# Designing a Minibinder for the Copper Chaperone PCu(A)C

The target is the copper chaperone PCu(A)C from Thermaceae, a member of a protein family that carries copper to cytochrome c oxidase. The chosen site poses a mixed chemical problem. Arginines give it strong positive charge, a loop rich in proline and glycine offers little to grip except flat nonpolar surface and exposed backbone, and strands beside it present methionine, histidine and tyrosine. A binder must satisfy charge, greasy surface and backbone polarity at once.

Target sequence: MRWTALLVLMGVALAQPLRLEQGWVRRVPGDVTAAYMVLYNPGDRPVRIVGASSPIASRVEFHQTTRGGHDHHADLSAMRRVAALVVPARGRLEVLPGGYHLMLYGLREKNPRPLQEGQRVAITLRLEGGGSVTFSLPVETR

Starting binder sequence: MDIDLFFDLKNLKGDDKSYNKIAYKLIKILEKKAKTPETKKALKKVEKYFATGDYEDFLDEVEEVMKLLAQ

Here is the predicted structure of the unmutated complex.
């Protein structure tokens, strides 16, 4: 009887709350870049992402581009920092140019050389309620 | 400052692969020229908008850096 409980717990521990369907990190010459991804939530409850980190960055922030982005007024046109990202139950969140961004800051501090095309970058997403998921994304010129 | 690269970008769509390669090169040139706190601050905005792909804002900030360098 006690053996079957251990097997069930081991099976559940291997399940991931989010699945990466696509993603990349923009190849940039400077100190700031962005990571993009499409995340699928196979579960029946929304998943809230409350933080992120990467070894290549000193800080990661969630930003959202607003429609006023072509205006020179920073508060109306620029990106807004957002506290969390939500992947709907049985649904997808798109973190793509023109919408949401994972902004990676402090690249020069963390990397002795510029990011290279095809380099793999680890991105860890911290989930509300505890737990995290880590994805490996390629650096790409796009 | 390489003014030819700036005008090349104005003639391209922002989602073109050539756009990203030219923009990358221009940012490197501006980085080498931006020596004052004022130009460095302006360049950070350029890098941010390039990273996000907000290319109209990117070009506006590139133009601002170029104006500051011309003073």
């Amino acid at each position: 009887m006690r053996w079957t409980a251990l097997l069930v717990l081991m099976g559940v521990a291997l399940a991931q709350p989010l699945r990466l369907e696509q993603g990349w990190v923009r190849r940039v010459p400077g100190d700031v870049t962005a990571a993009y991804m499409v995340l699928y939530n196979p579960g029946d409850r929304p998943v809230r992402i409350v933080g992120a980190s990467s070894p290549i960055a000193s800080r990661v922030e969630f930003h959202q581009t607003t429609r006023g982005g072509h205006d020179h007024h920073a508060d109306l046109s620029a990106m807004r920092r957002v506290a969390a990202l939500v992947v709907p139950a049985r649904g997808r969140l798109e973190v793509l140019p023109g919408g949401y961004h994972l902004m990676l800051y402090g690249l020069r501090e963390k990397n002795p050389r510029p990011l290279q095309e095809g380099q793999r970058v680890a991105i860890t997403l911290r989930l509300e309620g505890g737990g995290s998921v880590t994805f490996s994304l390629p650096v790409e010129t796009r | 400052m390489d003014i030819d690269l700036f005008f090349d970008l104005k003639n391209l769509k922002g989602d073109d692969k050539s756009y990203n390669k030219i923009a990358y090169k221009l940012i490197k040139i501006l980085e080498k020229k931006a020596k004052t706190p004022e130009t460095k601050k302006a360049l950070k905005k350029v890098e941010k908008y390039f990273a996000t792909g907000d290319y109209e804002d990117f070009l506006d900030e590139v133009e601002e850096v170029m104006k500051l360098l011309a003073q």

The binder was a 71-residue helical minibinder. In its starting model, helix 2 lay over the target's Pro29 loop: Tyr24, Ile27 and Lys28 touched the proline, Asn20 hydrogen-bonded to Arg26, and Glu31 paired with Arg108. Helix 3 ran along the strands, with Glu47 near Gly30, Asp31 and Arg108, Lys48 against Met79, Ala51 against Thr33, and Thr52 among Met79, His101 and Met103.

None of this has been checked at the bench; the structures, contacts and rankings below are all computed predictions. Each mutant was compared with the reference, meaning the best design so far, and replaced it only if it ranked better.

1. The mutant D60N, changed on helix 4, ranked about the same as the reference, which stayed in place. Asp60 had no steady contact with the target, and Asn60 only grazed the target's Leu76. The substitution removed a negative charge at a spot where, it seems, little depended on it.

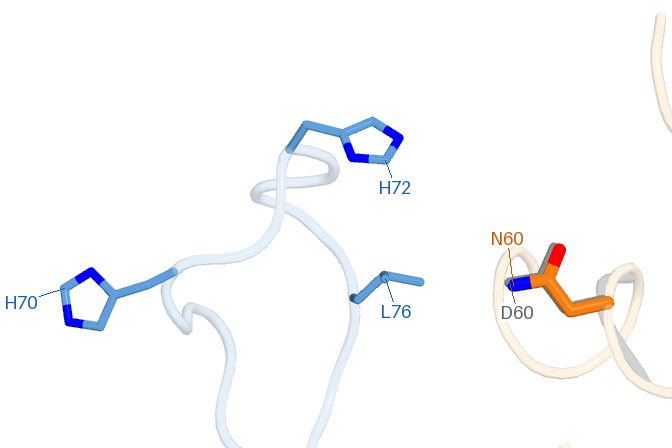
Close-up of D60N, with the old side chain in gray, the new one in orange and the target's His70, His72 and Leu76 in blue. Only one of the repeated predictions is pictured each time, with dashes for its possible hydrogen bonds; the text follows the consensus of the predictions, so the two can differ.

2. The mutant N20D plus T52Q ranked far worse, so neither substitution was kept. On helix 2, Asp20 exchanged a hydrogen bond to the target's Arg26 for a salt bridge, a sensible match of charge. On helix 3, Gln52 still touched Met79 and Met103 but lost His101 and the backbone hydrogen bond to Tyr36, and neighboring Lys48 lost Met79. The longer side chain at 52 may have disturbed this packing, though the pair was not separated here.

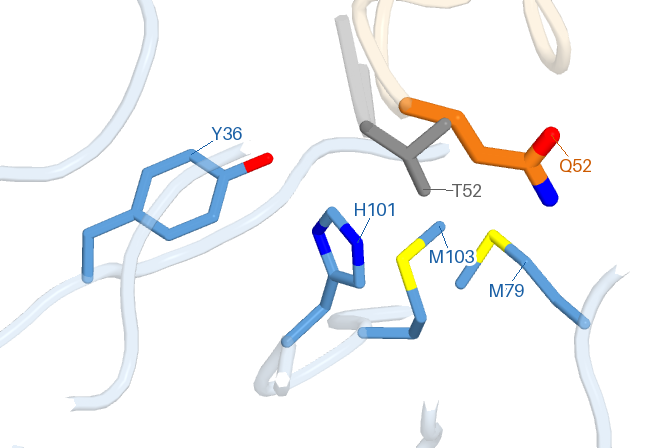
Close-up of T52Q, with the target's Tyr36, Met79, His101 and Met103.

3. The mutant A51F plus D60L ranked far worse, and the reference stood. Ala51, on helix 3, had rested against the target's Thr33 while its backbone hydrogen-bonded to Arg26 and Tyr36. The model could not place the mutant reliably, so its new contacts cannot be read. A likely reason is that a large aromatic ring did not fit where a methyl group had sat, but D60L was changed at the same time.

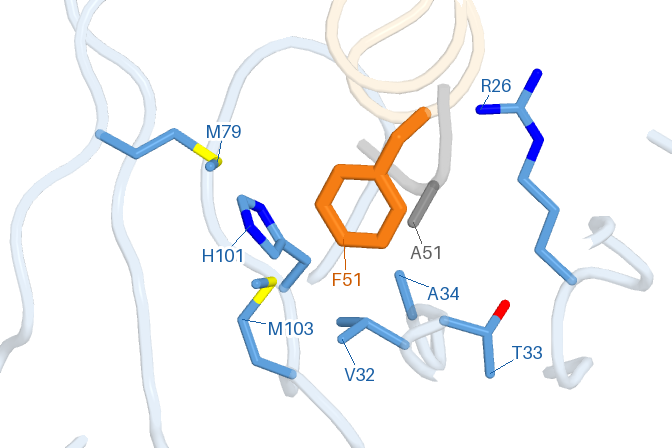
Close-up of A51F, with the target's Arg26, Val32, Thr33, Ala34, Met79, His101 and Met103.

4. The mutant K48E ranked better and became the new reference, carrying Glu48 forward. On helix 3, Lys48 had lain against the target's Met79; Glu48 instead touched Met103 and Tyr105 and hydrogen-bonded to Tyr105. Lys44 and Glu47 of the binder also gained contact with Val32, while Glu47 gave up its salt bridge with Arg108 and Ala51 its backbone hydrogen bond to Arg26. The new polar partnership with the tyrosine plausibly outweighed those losses.

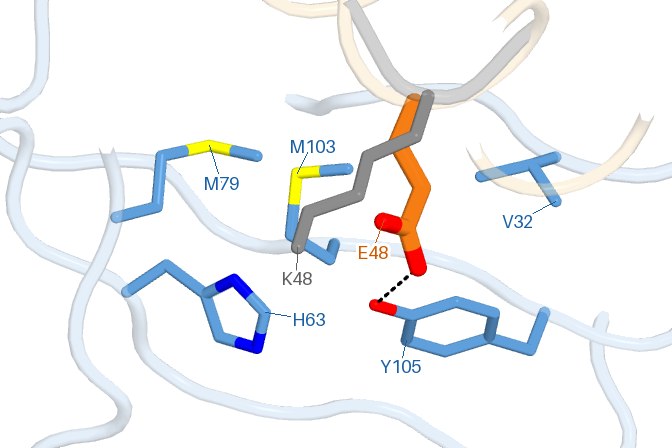
Close-up of K48E, with the target's Val32, His63, Met79, Met103 and Tyr105.

5. The mutant Y19F plus T52V ranked worse, and the reference was retained. Residue 19, on helix 2, had no steady target contact before or after. On helix 3, Val52 touched the same target residues as Thr52 had: Met79, His101 and Met103. The contacts therefore do not explain the drop. Each substitution removed a hydroxyl group, and the result cannot say which loss mattered.

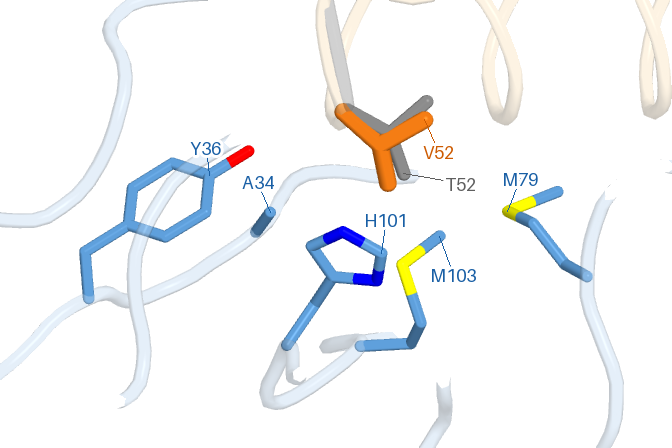
Close-up of T52V, with the target's Ala34, Tyr36, Met79, His101 and Met103.

6. The mutant A51E ranked far worse, leaving the reference as it was. In the reference, Ala51 lay against the target's Thr33 and its backbone hydrogen-bonded to Tyr36. With Glu51, as with Phe51 earlier, no trustworthy placement emerged. One side chain is charged and the other aromatic, so the shared feature is size, and crowding is the simplest inference. This time no second substitution clouds the result.

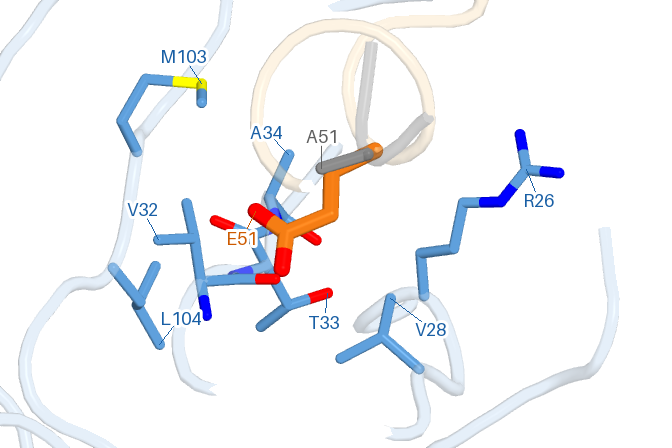
Close-up of A51E, laid onto the earlier design's pose, with the target's Arg26, Val28, Val32, Thr33, Ala34, Met103 and Leu104.

7. The mutant E47R plus D57E ranked about the same, so the reference did not change. On helix 3, Glu47 had touched the target's Gly30 and Val32 and hydrogen-bonded to the backbone of Asp31. Arg47 reached Val28 and formed a salt bridge with Asp31 instead. Elsewhere, Glu48 lost its contacts with Tyr105. On helix 4, Asp57 had only grazed His70 and Ala78, and Glu57 held nothing steadily. Opposite charges probably let Arg47 find a substitute partner, which may have balanced the losses.

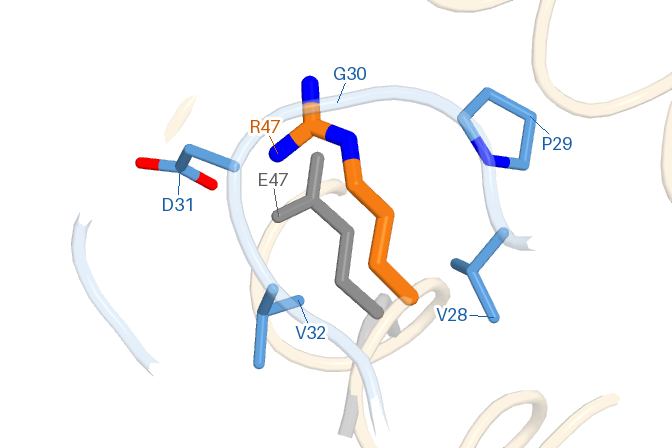
Close-up of E47R, with the target's Val28, Pro29, Gly30, Asp31 and Val32.

8. The mutant G53Q ranked better and became the reference, now holding both Glu48 and Gln53. Gly53 sits in the loop after helix 3 and had made no steady contact with the target. Gln53 lay against the target's Arg26 and Pro97. Glycine has no side chain to offer, so the gain probably came from covering surface that had been left bare.

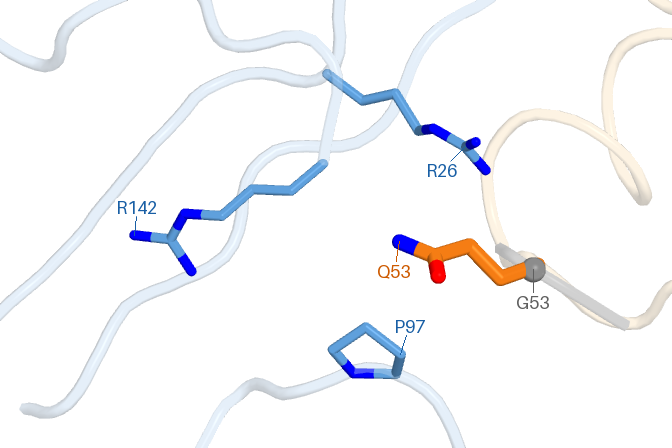
Close-up of G53Q, with the target's Arg26, Pro97 and Arg142.

9. The mutant K28R ranked about the same, and Lys28 stayed in the reference. Both side chains, on helix 2, lay against the target's Pro29. Arg28 also brought its positive charge near that of Arg108, which is unfavorable in principle. Tyr24 gained a hydrogen bond to the backbone of Val28, while binder Lys44 lost a salt bridge with the target's Asp31. Keeping the charge and the proline contact may be why so little changed overall.

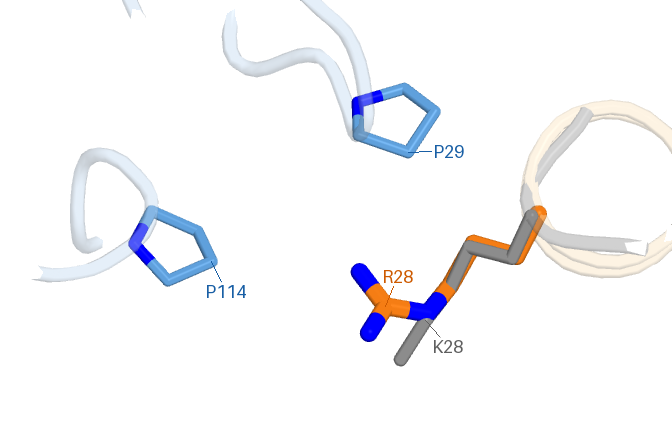
Close-up of K28R, with the target's Pro29 and Pro114.

10. The mutant E48D plus D54E ranked worse, and neither substitution was adopted. On helix 3, Asp48 lost the contacts with Met103 and Tyr105 and merely brushed Val32. In the loop, Glu54 kept Asp54's hydrogen bond to the target's Thr65. Glu47 regained its salt bridge with Arg108, but Lys44 lost both Asp31 and Val32. The shorter acid at 48 is the likelier culprit, although this pair alone cannot prove it.

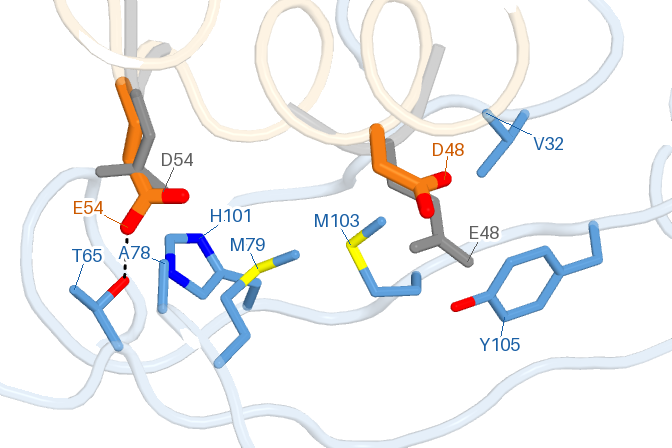
Close-up of E48D and D54E, with the target's Val32, Thr65, Ala78, Met79, His101, Met103 and Tyr105.

11. The mutant E48D, now on its own, ranked worse, and Glu48 was kept. Again Asp48 lost Met103 and Tyr105 and barely met Val32. Thr52 and Gln53 gained hydrogen bonds, to Tyr36 and to the backbone of Arg142, yet these did not rescue the ranking. Aspartate carries the same charge as glutamate but is shorter, so reach appears to matter here as well as charge.

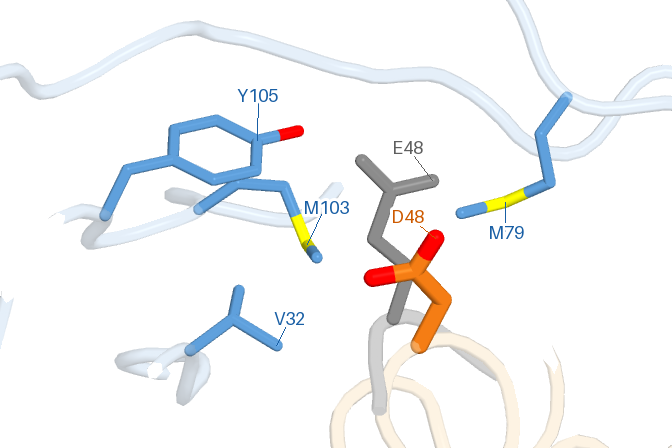
Close-up of E48D, with the target's Val32, Met79, Met103 and Tyr105.

12. The mutant G14K ranked about the same, and the reference went on unaltered. Residue 14 lies in a loop and made no steady target contact as either glycine or lysine. Asn20 gained a hydrogen bond to the backbone of Thr141, and the backbone of Thr52 gained one to Tyr36, without a visible benefit. A side chain that meets no target residue would be expected to have little direct effect.

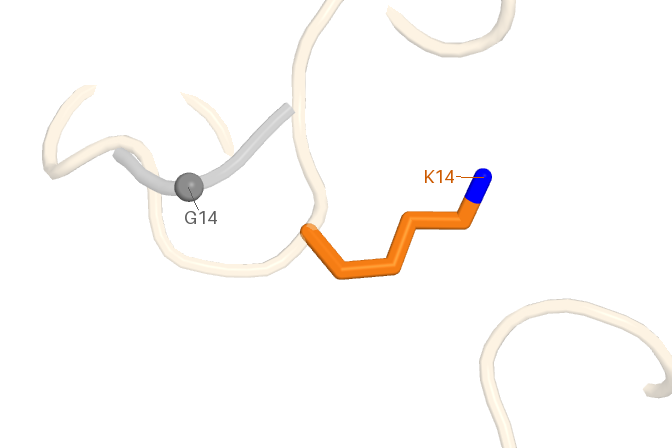
Close-up of G14K, with the old binder laid onto the new pose and no target residue close enough to be drawn.

13. The mutant D54N ranked about the same, so Asp54 remained in the reference. This loop residue had hydrogen-bonded to the target's Thr65, and Asn54 made no steady contact. Lys44 also lost its salt bridge with Asp31, while Glu47 gained a hydrogen bond to the backbone of Val32. The bond to Thr65 therefore seems to contribute little, or its loss was offset elsewhere.

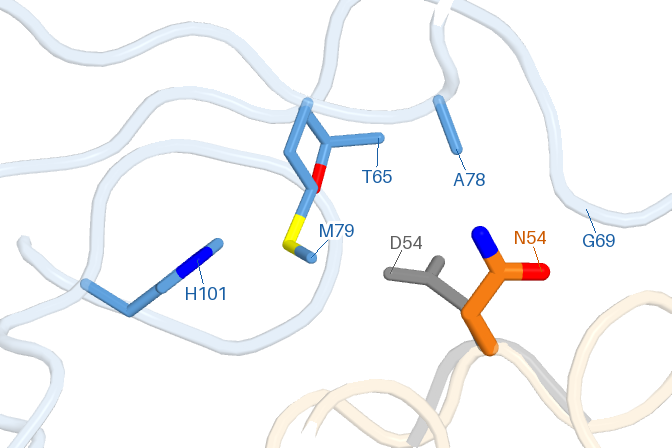
Close-up of D54N, with the target's Thr65, Gly69, Ala78, Met79 and His101.

14. The mutant Y24L plus E48D ranked far worse, and the reference held. On helix 2, Tyr24 had covered the target's Arg27, Val28 and Pro29, whereas Leu24 kept only Pro29. Asp48 still met Met103 but lost Tyr105. Since E48D alone had ranked worse against this same reference, though not far worse, Y24L probably added harm of its own. The broad aromatic ring suits this loop better than a smaller aliphatic group.

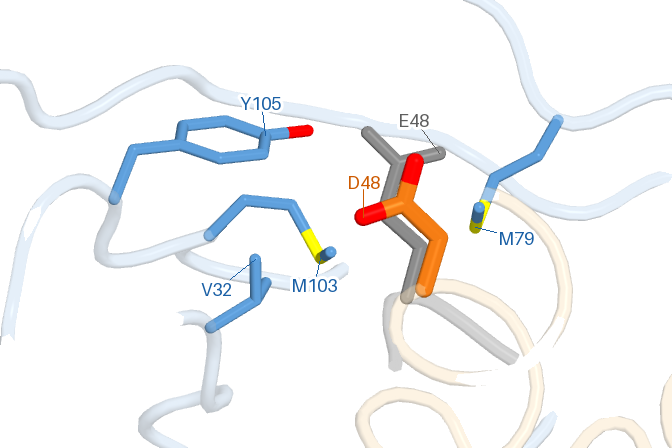
Close-up of E48D, with the target's Val32, Met79, Met103 and Tyr105.

15. The mutant E47L ranked worse, and Glu47 was retained. On helix 3, Leu47 still touched the target's Gly30 and Val32, and Asp31 too, but it could not hydrogen-bond to the backbone of Asp31 as Glu47 had. Lys44 also lost its contacts with Asp31 and Val32. Arg47 had earlier found a polar partner and broken even, so the missing polarity is a reasonable explanation.

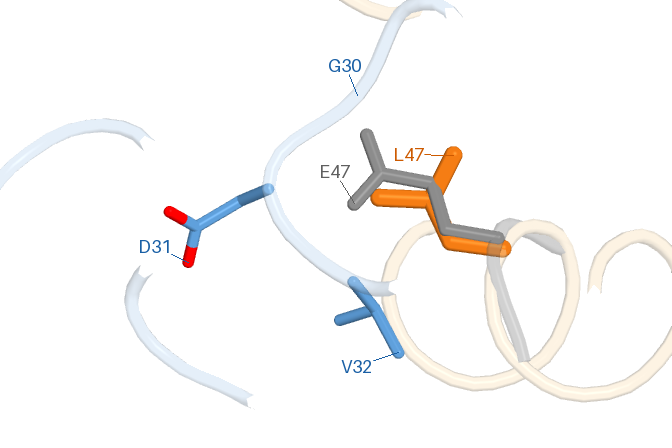
Close-up of E47L, with the target's Gly30, Asp31 and Val32.

16. The mutant N20D plus E31M ranked better and became the reference, adding Asp20 and Met31 to Glu48 and Gln53. Both positions are on helix 2. Asp20 replaced a hydrogen bond to the target's Arg26 with a salt bridge. Met31 gave up Glu31's salt bridge with Arg108 and lay against Pro29 and Gly30 instead. Nonpolar contact with the proline loop may have repaid the lost charge pair, but the two substitutions were never separated, so the credit is shared.

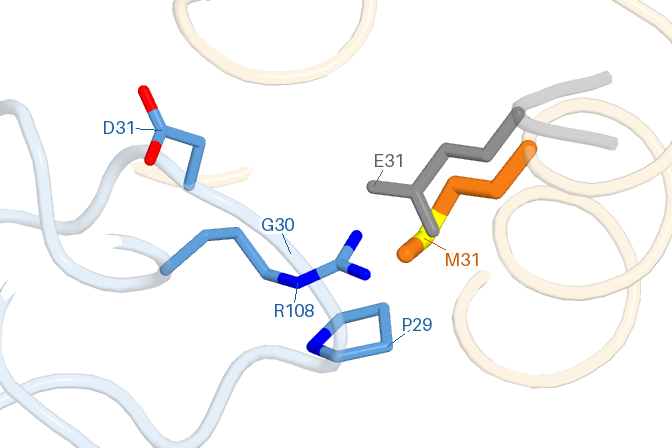
Close-up of E31M, with the target's Pro29, Gly30, Asp31 and Arg108.

17. The mutant D57K ranked about the same, and Asp57 stayed. On helix 4, Asp57 had only skimmed the target's Leu76. Lys57 touched Asp75 and Ala78 and formed a salt bridge with Asp75, a match of opposite charges. A new salt bridge brought no gain in rank, perhaps because its charges are well served by water at the edge.

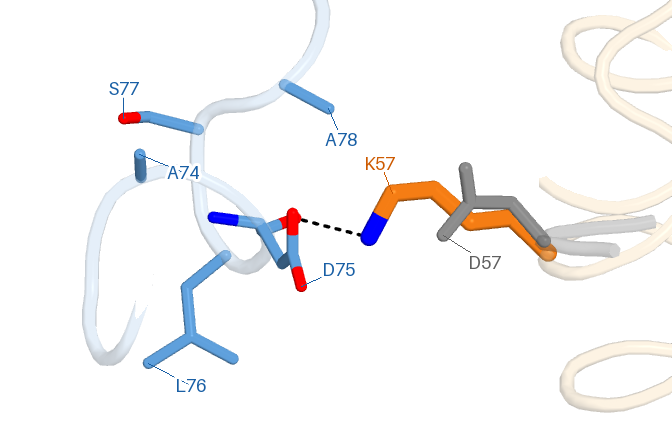
Close-up of D57K, with the target's Ala74, Asp75, Leu76, Ser77 and Ala78.

18. The mutant D2S ranked about the same, and the reference was left alone. Residue 2, on helix 1, had no steady target contact with either side chain. Tyr24 gained a hydrogen bond to Arg27 and Gln53 lost one to the backbone of Arg142, changes that the substitution does not obviously explain.

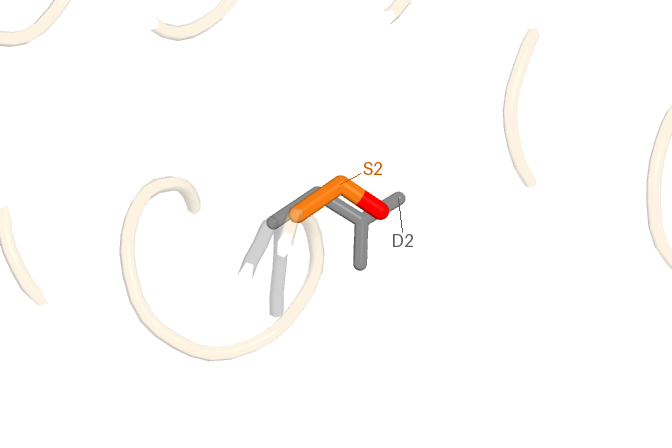
Close-up of D2S, with no target residue close enough to be drawn.

The best design overall was therefore the mutant from paragraph 16, with N20D, E31M, K48E and G53Q relative to the start. It ranked far better than the starting design, and its interface was modelled with confidence.

Final binder sequence: MDIDLFFDLKNLKGDDKSYDKIAYKLIKILMKKAKTPETKKALKKVEEYFATQDYEDFLDEVEEVMKLLAQ

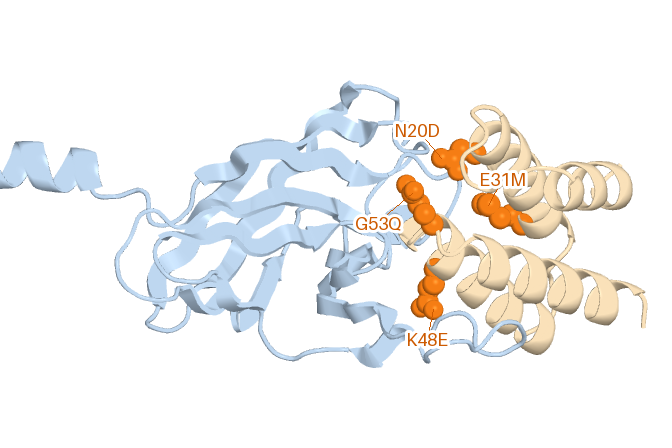
The whole final complex, with the target in pale blue, the binder in pale orange and the side chains that differ from the start as orange spheres.

What does this target want from a binder? Over the Pro29 loop, the predictions favored broad, largely nonpolar cover: Tyr24, Ile27 and, in the final design, Met31. Leucine at 24 appeared too small, while lysine and arginine served equally well at 28. Near Arg26, an acid at 20 is chemically apt, but its benefit was seen only together with Met31, and it also appeared in a mutant that ranked far worse alongside T52Q.

Along helix 3, the predictions favored glutamate at 48, long enough to meet Met103 and Tyr105; lysine and the shorter aspartate both did less well. Position 47 favored a side chain able to make polar contacts near Asp31, and leucine was a poor exchange. Position 51 called for something small, since both larger residues ranked far worse. Threonine is the safest choice at 52, though both alternatives were tried only alongside other substitutions. In the next loop, glutamine at 53 made use of surface that glycine left uncovered.

Positions 2, 14 and 57 tolerated change with little effect, as did 60 when changed to asparagine, so the predictions favor spending effort at the center of the interface. What to avoid is bulk at 51, a shortened acid at 48, and the assumption that every added hydrogen bond or salt bridge improves the ranking.